# Reading a nanobody interface on an XkdN-like phage protein, one substitution at a time

What does a binder do with an arginine that sits in a loop, at the edge of a surface rich in acidic residues? That arginine is the most distinctive feature of this site on the phage XkdN-like protein from Bacillales. The binder is a nanobody, and here are both chains.

Target sequence: MTKKTLSLAELIQEKAKYKLGGETKTVELTVERLNANIIIEIPEVALCMDALDQKDDETGKKADDYLVYTIIKEPNLKDKELQKVYECTEPTDILEQIFTRGEIADISTFALDAAGFKRGTVKVVEELKN

Starting nanobody: QVQLVESGGGSVQAGGSLRLSCAASGQTLNIRSYGWFRQAPGKEREGVAALRTILGKPYYADSVKGRFTVSLDNAKNTVYLQMNSLKPEDTALYYCAARLTGIGISLSPEEYDYWGQGTQVTVSA

Predicted starting complex, target first:
Amino acid sequence: MTKKTLSLAELIQEKAKYKLGGETKTVELTVERLNANIIIEIPEVALCMDALDQKDDETGKKADDYLVYTIIKEPNLKDKELQKVYECTEPTDILEQIFTRGEIADISTFALDAAGFKRGTVKVVEELKN
Amino acid sequence: QVQLVESGGGSVQAGGSLRLSCAASGQTLNIRSYGWFRQAPGKEREGVAALRTILGKPYYADSVKGRFTVSLDNAKNTVYLQMNSLKPEDTALYYCAARLTGIGISLSPEEYDYWGQGTQVTVSA
Repeated sequence: MTKKTLSLAELIQEKAKYKLGGETKTVELTVERLNANIIIEIPEVALCMDALDQKDDETGKKADDYLVYTIIKEPNLKDKELQKVYECTEPTDILEQIFTRGEIADISTFALDAAGFKRGTVKVVEELKN
Repeated sequence: QVQLVESGGGSVQAGGSLRLSCAASGQTLNIRSYGWFRQAPGKEREGVAALRTILGKPYYADSVKGRFTVSLDNAKNTVYLQMNSLKPEDTALYYCAARLTGIGISLSPEEYDYWGQGTQVTVSA
């Protein structure tokens, strides 16, 4: 069935149904290699934009590290004892001590996708081309 | 699976311009960024320009900044490299590459998953 055009009348009369909410969401992810789960917070728009503005610099710093370090809530990667045990010079150093680069990339990619930063959310209706 | 086909290479006098195209096909919705790379004879492959497919801010090597412009036509899944004020030092085989994982922008070849066969650019003095 062809989808109907979004109704102006419905938008005006049903604000509660259509207005986007700003709820914070958490998600539990399995890290297969570790046979363990982590809990992340789905990033808000501002954090997504900040992460996408980061560049992978020549020293090996990755935009993925910025995002992943920020959104992991369990385990607490900011814990000072944890940081000391793994001899972290900078706070994000903990990531490569525990996770592979592939795992870090998968987490960051999932987080942006879950926040809606992916292609294919809008599609052309083919019949209108003719 | 992603296929990349470059075109638009050729010979030009110093100071001239060329526009390279890279047409992507296959699972193109999975592409996070595109990169342009080049390799001159006897030299290492080097990053030239890169662009993310979402909020596509370009990133350039210092050697081409201000002269080269990367752009993307998402509807055609085609990335372009506009090369102006060309120099003999720009002579190289130019490659298009696609990165499917990670959110950062990079000019490091090891970050890229799929590669085209390349198109030759030759700049005469």

The arginine is the target's Arg119. In the starting design, binder residues Thr28, Leu29, Thr53, Ile54 and Asn77 all touch it. Elsewhere, the binder's CDR3 sends Ile103 among target residues Ala51, Ala63, Leu67 and Leu112, while Arg52 and Leu55 in CDR2 meet the target's Leu52. Nobody has measured binding here: the structures and the effects described are all computed by a prediction model.

Each design below is compared with the incumbent, the best design so far. The starting nanobody is the first incumbent.

## 1. Arg52 to Lys

Does Arg52 to Lys, in CDR2, leave the predicted affinity of the binder intact?

Result: No, predicted affinity drops, and the incumbent stays. Arg52 packs on the target's Leu52 and its side chain hydrogen-bonds to that residue's backbone. Lys52 has no reliable modelled placement. Both side chains are positive, so charge alone is probably not enough; arginine's larger, flatter head group may matter.

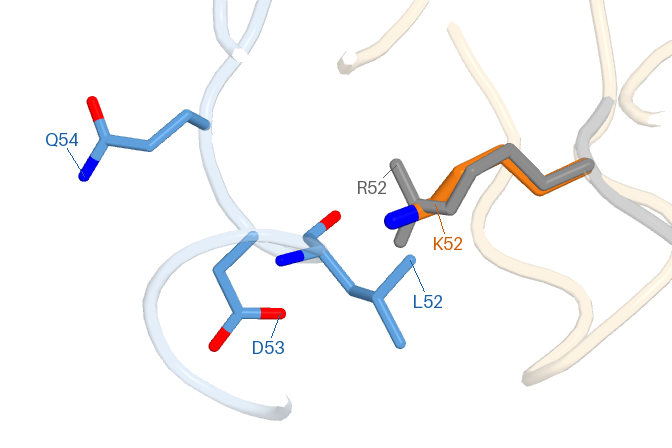
Arg52 to Lys, with the old side chain in gray, the new one in orange and target residues Leu52, Asp53 and Gln54 in blue, the variant being laid onto the earlier design's pose. In every panel, a dashed line is a polar contact in that particular model; the text goes by what most predictions agree on, which may be fewer bonds.

## 2. Lys57 to Tyr with Leu107 to Ile

Do Lys57 to Tyr in CDR2 and Leu107 to Ile in CDR3 improve predicted binding to the target?

Result: Yes, plainly, and both substitutions carry forward. Lys57 gives up a salt bridge with the target's Asp53, and Tyr57 finds no lasting partner. Ile107, however, gains a backbone-to-backbone hydrogen bond with Glu58 and packs against it, and binder Ser106 now engages Thr59. The new CDR3 contacts may outweigh the lost charge pair, but the pair of changes cannot be separated here.

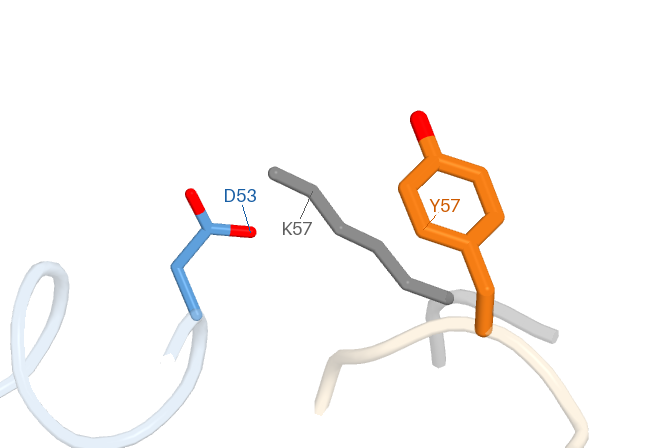
Lys57 to Tyr, shown with the target's Asp53.

## 3. Gly104 to Arg with Ser106 to Asn

Are Gly104 to Arg and Ser106 to Asn, both in CDR3, something I'd regret ordering, binding-wise?

Result: Probably; predicted binding gets much worse, and the incumbent stays. Gly104 lightly touches the target's Asp56, Gly60, Ala63 and Asp64. Ser106 packs on Thr59, and its side chain bonds to the backbone of Glu58 and Thr59. Neither replacement is placed with confidence. Arginine's charge suits nearby acids, but its bulk may not fit where glycine has no side chain at all.

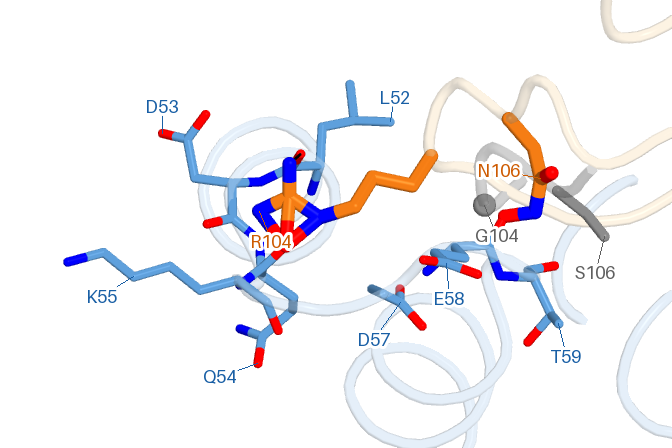
Gly104 to Arg and Ser106 to Asn, shown with target residues Leu52, Asp53, Gln54, Lys55, Asp57, Glu58 and Thr59.

## 4. Ile103 to Val with Ser106 to Asn

Do Ile103 to Val and Ser106 to Asn, again in CDR3, sacrifice predicted binding strength?

Result: Yes, a large share of it, and the incumbent stays. Ile103 packs on the target's Ala63, Asp64, Leu67, Ser108 and Leu112, and its backbone bonds to Asp64. The model is unsure where either new side chain goes. Valine is greasy too but smaller, so it may fill this pocket less well; the asparagine could equally share the blame.

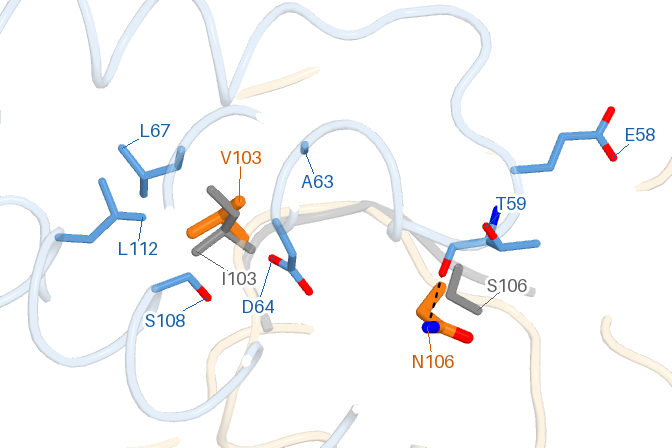
Ile103 to Val and Ser106 to Asn, shown with target residues Glu58, Thr59, Ala63, Asp64, Leu67, Ser108 and Leu112.

## 5. Leu29 to Met with Gly56 to Asp

Do Leu29 to Met in CDR1 and Gly56 to Asp in CDR2 leave predicted affinity intact?

Result: No, predicted affinity drops, and the incumbent stays. Leu29 packs on the target's Arg119, while Gly56 has no steady contact. Neither new residue gets a dependable pose. Aspartate adds negative charge to a binder facing many acids, which may be unwelcome, but the methionine is not cleared.

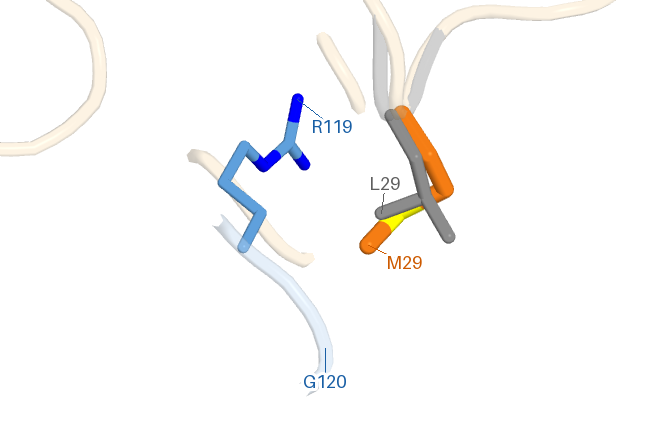
Leu29 to Met, shown with target residues Arg119 and Gly120.

## 6. Ile105 to Ser with Ile107 to Lys

Do Ile105 to Ser and Ile107 to Lys, in CDR3, improve predicted binding to the target?

Result: No, they make it worse, and the incumbent stays. Ile105 bonds through its backbone to the target's Asp56; Ile107 pairs backbone to backbone with Glu58 and packs on it. The replacements have no clear modelled position. Lysine's charge is opposite to Glu58's, yet that apparently does not make up for losing two greasy side chains.

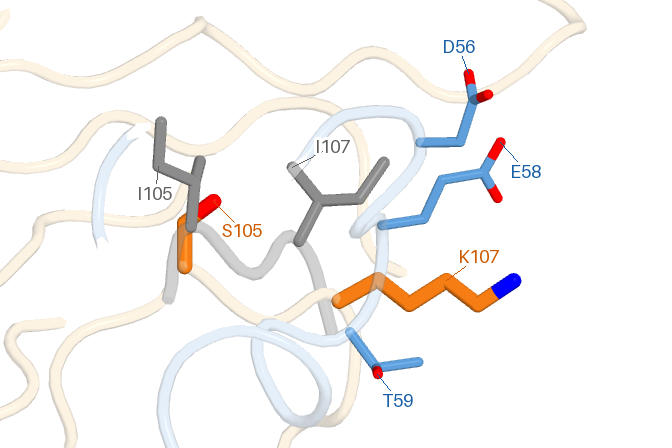
Ile105 to Ser and Ile107 to Lys, shown with target residues Asp56, Glu58 and Thr59.

## 7. Leu29 to Phe with Ser108 to Pro

Are Leu29 to Phe in CDR1 and Ser108 to Pro in CDR3 something I'd regret ordering, binding-wise?

Result: Probably; predicted binding gets much worse, and the incumbent stays. Leu29 packs on the target's Arg119, and Ser108's side chain bonds to the backbone of Glu58. The model settles on no pose for either newcomer. Proline's side chain has no polar group to replace serine's bond, a likely cost, though phenylalanine's share is unknown.

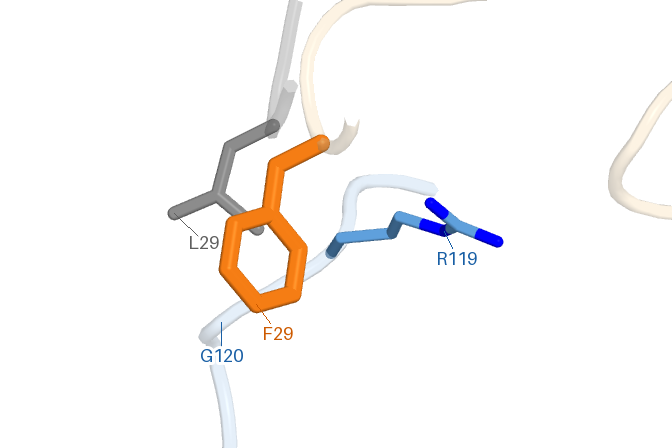
Leu29 to Phe, shown with target residues Arg119 and Gly120.

## 8. Arg32 to Met with Ser108 to His

Do Arg32 to Met in CDR1 and Ser108 to His in CDR3 sacrifice predicted binding strength?

Result: No, predicted strength improves greatly, and both substitutions carry forward. Met32 keeps the packing on the target's Thr109 but gives up arginine's salt bridge with Asp113. His108 trades serine's hydrogen bond for packing on Glu58 and Thr59, and binder Gly104 gains a backbone bond to Asp64. The larger histidine may simply cover more surface, but the two changes are not tested apart.

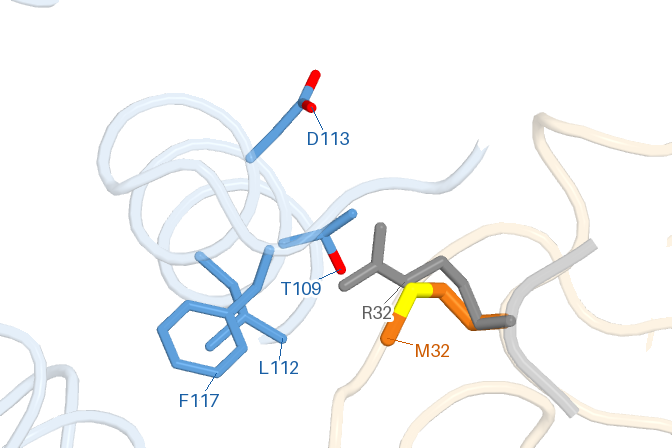
Arg32 to Met, shown with target residues Thr109, Leu112, Asp113 and Phe117.

## 9. Leu55 to Thr with Gly104 to Ala

Do Leu55 to Thr in CDR2 and Gly104 to Ala in CDR3 leave predicted affinity intact?

Result: No, predicted affinity drops, and the incumbent stays. Leu55 packs on the target's Met49 and Leu52; Thr55 only grazes Leu52. Ala104 keeps the backbone bond to Asp64 and adds packing on Gly60 and Lys61, but binder residues Tyr59, Ile105 and Ser106 each lose a contact. Threonine is probably too small and polar for this greasy patch.

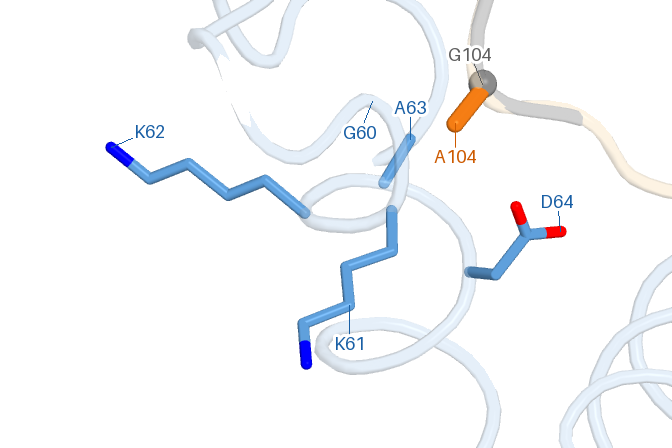
Gly104 to Ala, shown with target residues Gly60, Lys61, Lys62, Ala63 and Asp64.

## 10. Thr101 to Ile with Ile103 to Tyr

Do Thr101 to Ile and Ile103 to Tyr, in CDR3, improve predicted binding to the target?

Result: No, they make it much worse, and the incumbent stays. Thr101 packs on the target's Ala105, and Ile103 fills its pocket between Ala63, Leu67 and Leu112. Neither replacement has a trustworthy pose. Tyrosine is probably too large for a space that isoleucine occupies, though Ile101 may contribute.

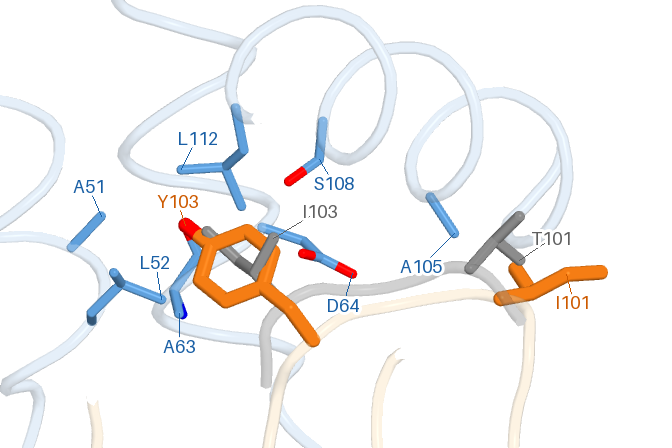
Thr101 to Ile and Ile103 to Tyr, shown with target residues Ala51, Leu52, Ala63, Asp64, Ala105, Ser108 and Leu112.

## 11. Ser106 to Asp with Ile107 to Leu

Are Ser106 to Asp and Ile107 to Leu, in CDR3, something I'd regret ordering, binding-wise?

Result: Probably; predicted binding gets much worse, and the incumbent stays. Ser106 packs on the target's Thr59, and Ile107 pairs with and packs on Glu58. The modelled positions of both replacements are uncertain. Leu107 only restores the starting residue, while Asp106 puts a negative charge near Glu58, where repulsion is plausible.

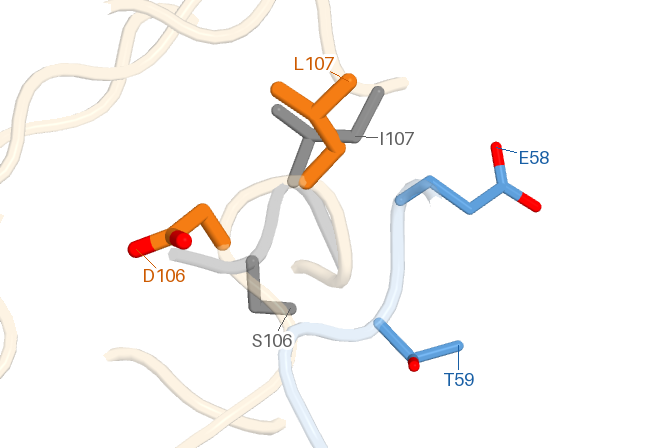
Ser106 to Asp and Ile107 to Leu, shown with target residues Glu58 and Thr59, the variant being laid onto the earlier design's pose.

## 12. Leu100 to Pro with Ile107 to Tyr

Do Leu100 to Pro and Ile107 to Tyr, in CDR3, sacrifice predicted binding strength?

Result: Yes, heavily, and the incumbent stays. Residue 100 brushes the target's Thr109 before and after. Tyr107 loses isoleucine's backbone pairing and keeps only a faint touch on Glu58. Binder Tyr59 also lets go of Asp57 and Glu58, and Ser106 of Thr59. The bulky tyrosine may disturb its neighbors, but the proline could do so too.

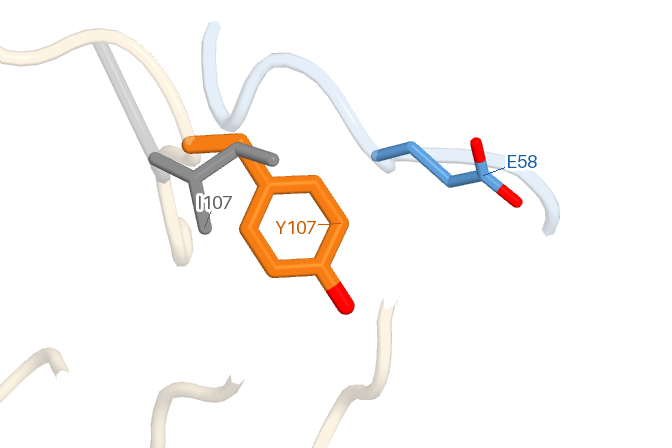
Ile107 to Tyr, shown with the target's Glu58.

## 13. Leu100 to Pro with Ser106 to Met

Do Leu100 to Pro and Ser106 to Met, in CDR3, leave predicted affinity intact?

Result: No, predicted affinity drops sharply, and the incumbent stays. Leu100 makes only slight contact with the target's Thr109, and Ser106 packs on Thr59. No firm placement emerges for either new residue. Methionine is longer and lacks serine's hydroxyl, so it may suit this spot poorly; the proline remains an equal suspect.

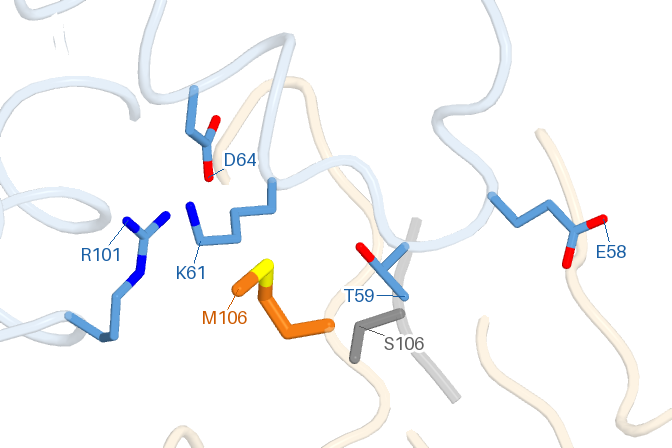
Ser106 to Met, shown with target residues Glu58, Thr59, Lys61, Asp64 and Arg101.

## 14. Tyr57 to Lys

Does Tyr57 to Lys, in CDR2, improve predicted binding to the target?

Result: Yes, plainly, and Lys57 carries forward, restoring the starting residue. Tyr57 packs on the target's Lys55. Lys57 leaves it and lies lightly against Leu52, Asp53 and Gln54, while binder His108 loses its packing on Thr59. A positive side chain probably suits the neighborhood of Asp53 better. This also hints that Tyr57 is not what helps in design 2, although the surroundings have changed since.

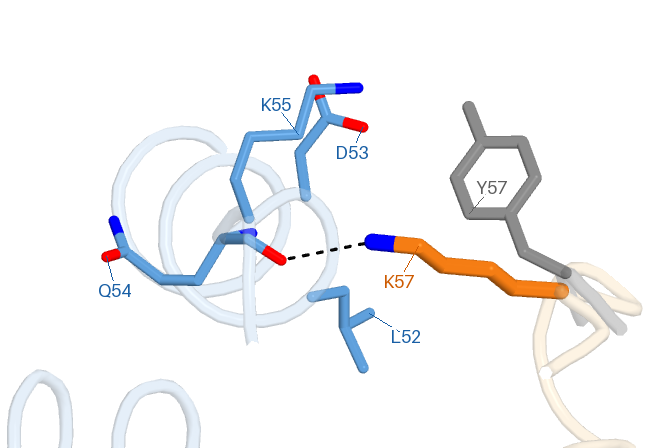
Tyr57 to Lys, shown with target residues Leu52, Asp53, Gln54 and Lys55.

## 15. Thr28 to Val with Gly102 to Ser

Are Thr28 to Val in CDR1 and Gly102 to Ser in CDR3 something I'd regret ordering, binding-wise?

Result: Probably; predicted binding gets much worse, and the incumbent stays. Val28 keeps the backbone bond to the target's Arg119. Ser102 keeps its backbone bond to Thr109 and adds a side-chain bond to Asp64. In exchange, binder Gly104 loses its own bond to Asp64, and Tyr59 lets go of Asp57 and of Glu58's backbone. With contacts both gained and lost, the picture does not explain so large a fall.

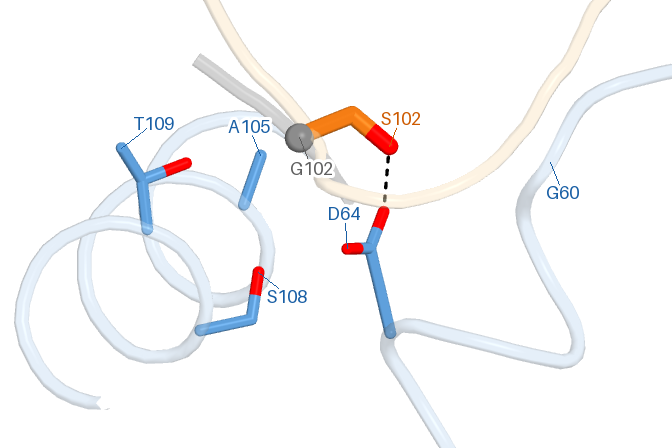
Gly102 to Ser, shown with target residues Gly60, Asp64, Ala105, Ser108 and Thr109.

## 16. Ile103 to Thr

Does Ile103 to Thr, in CDR3, sacrifice predicted binding strength?

Result: Yes, a great deal, and the incumbent stays. Ile103 packs on the target's Ala63, Asp64, Leu67, Ser108 and Leu112, with a backbone bond to Asp64. Thr103 has no settled pose. Here the substitution stands alone, so the loss belongs to this position: threonine is smaller and more polar, probably a poor match for a largely greasy pocket.

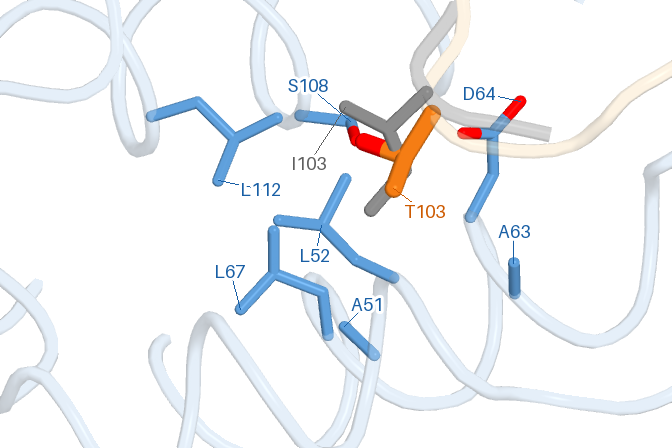
Ile103 to Thr, shown with target residues Ala51, Leu52, Ala63, Asp64, Leu67, Ser108 and Leu112.

## What does this target want from a binder?

The best design overall is the one reached with Tyr57 to Lys. It differs from the starting nanobody by Arg32 to Met, Leu107 to Ile and Ser108 to His, and its predicted binding is far better.

Final design: QVQLVESGGGSVQAGGSLRLSCAASGQTLNIMSYGWFRQAPGKEREGVAALRTILGKPYYADSVKGRFTVSLDNAKNTVYLQMNSLKPEDTALYYCAARLTGIGISIHPEEYDYWGQGTQVTVSA

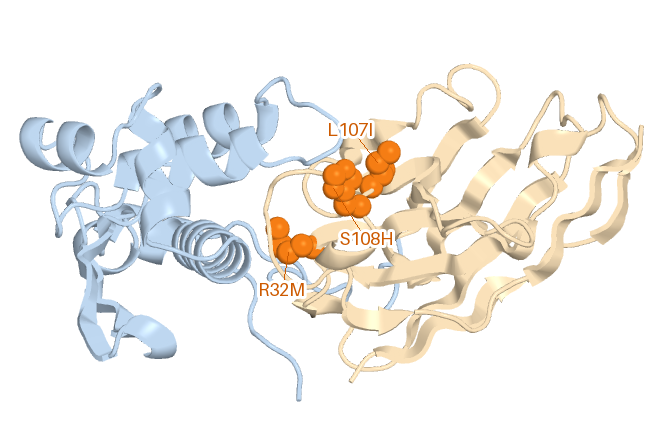
The whole final complex, with the target in pale blue, the binder in pale orange and the side chains that differ from the start as orange spheres.

The predictions favor, above all, isoleucine at binder position 103, in the pocket lined by the target's Ala63, Leu67 and Leu112. Threonine alone costs a lot there, and valine and tyrosine fail in company. In CDR2, they favor arginine at 52 over lysine, and lysine over tyrosine at 57, near Asp53. Leucine at 55 seems to suit Met49 and Leu52, though its only test is a paired one.

Along Glu58 and Thr59, the favored set is a small serine at 106, isoleucine at 107 and histidine at 108. Asparagine, aspartate and methionine at 106 all accompany large losses, always alongside another change. Methionine at 32 arrives together with His108, so their shares stay unknown. Leu29, against Arg119, is best left alone for now, as are the glycines at 102 and 104.

What to avoid? The predictions speak against shrinking or enlarging the side chain at 103. With less certainty, they also speak against proline at 100 or 108 and added negative charge near the target's acids.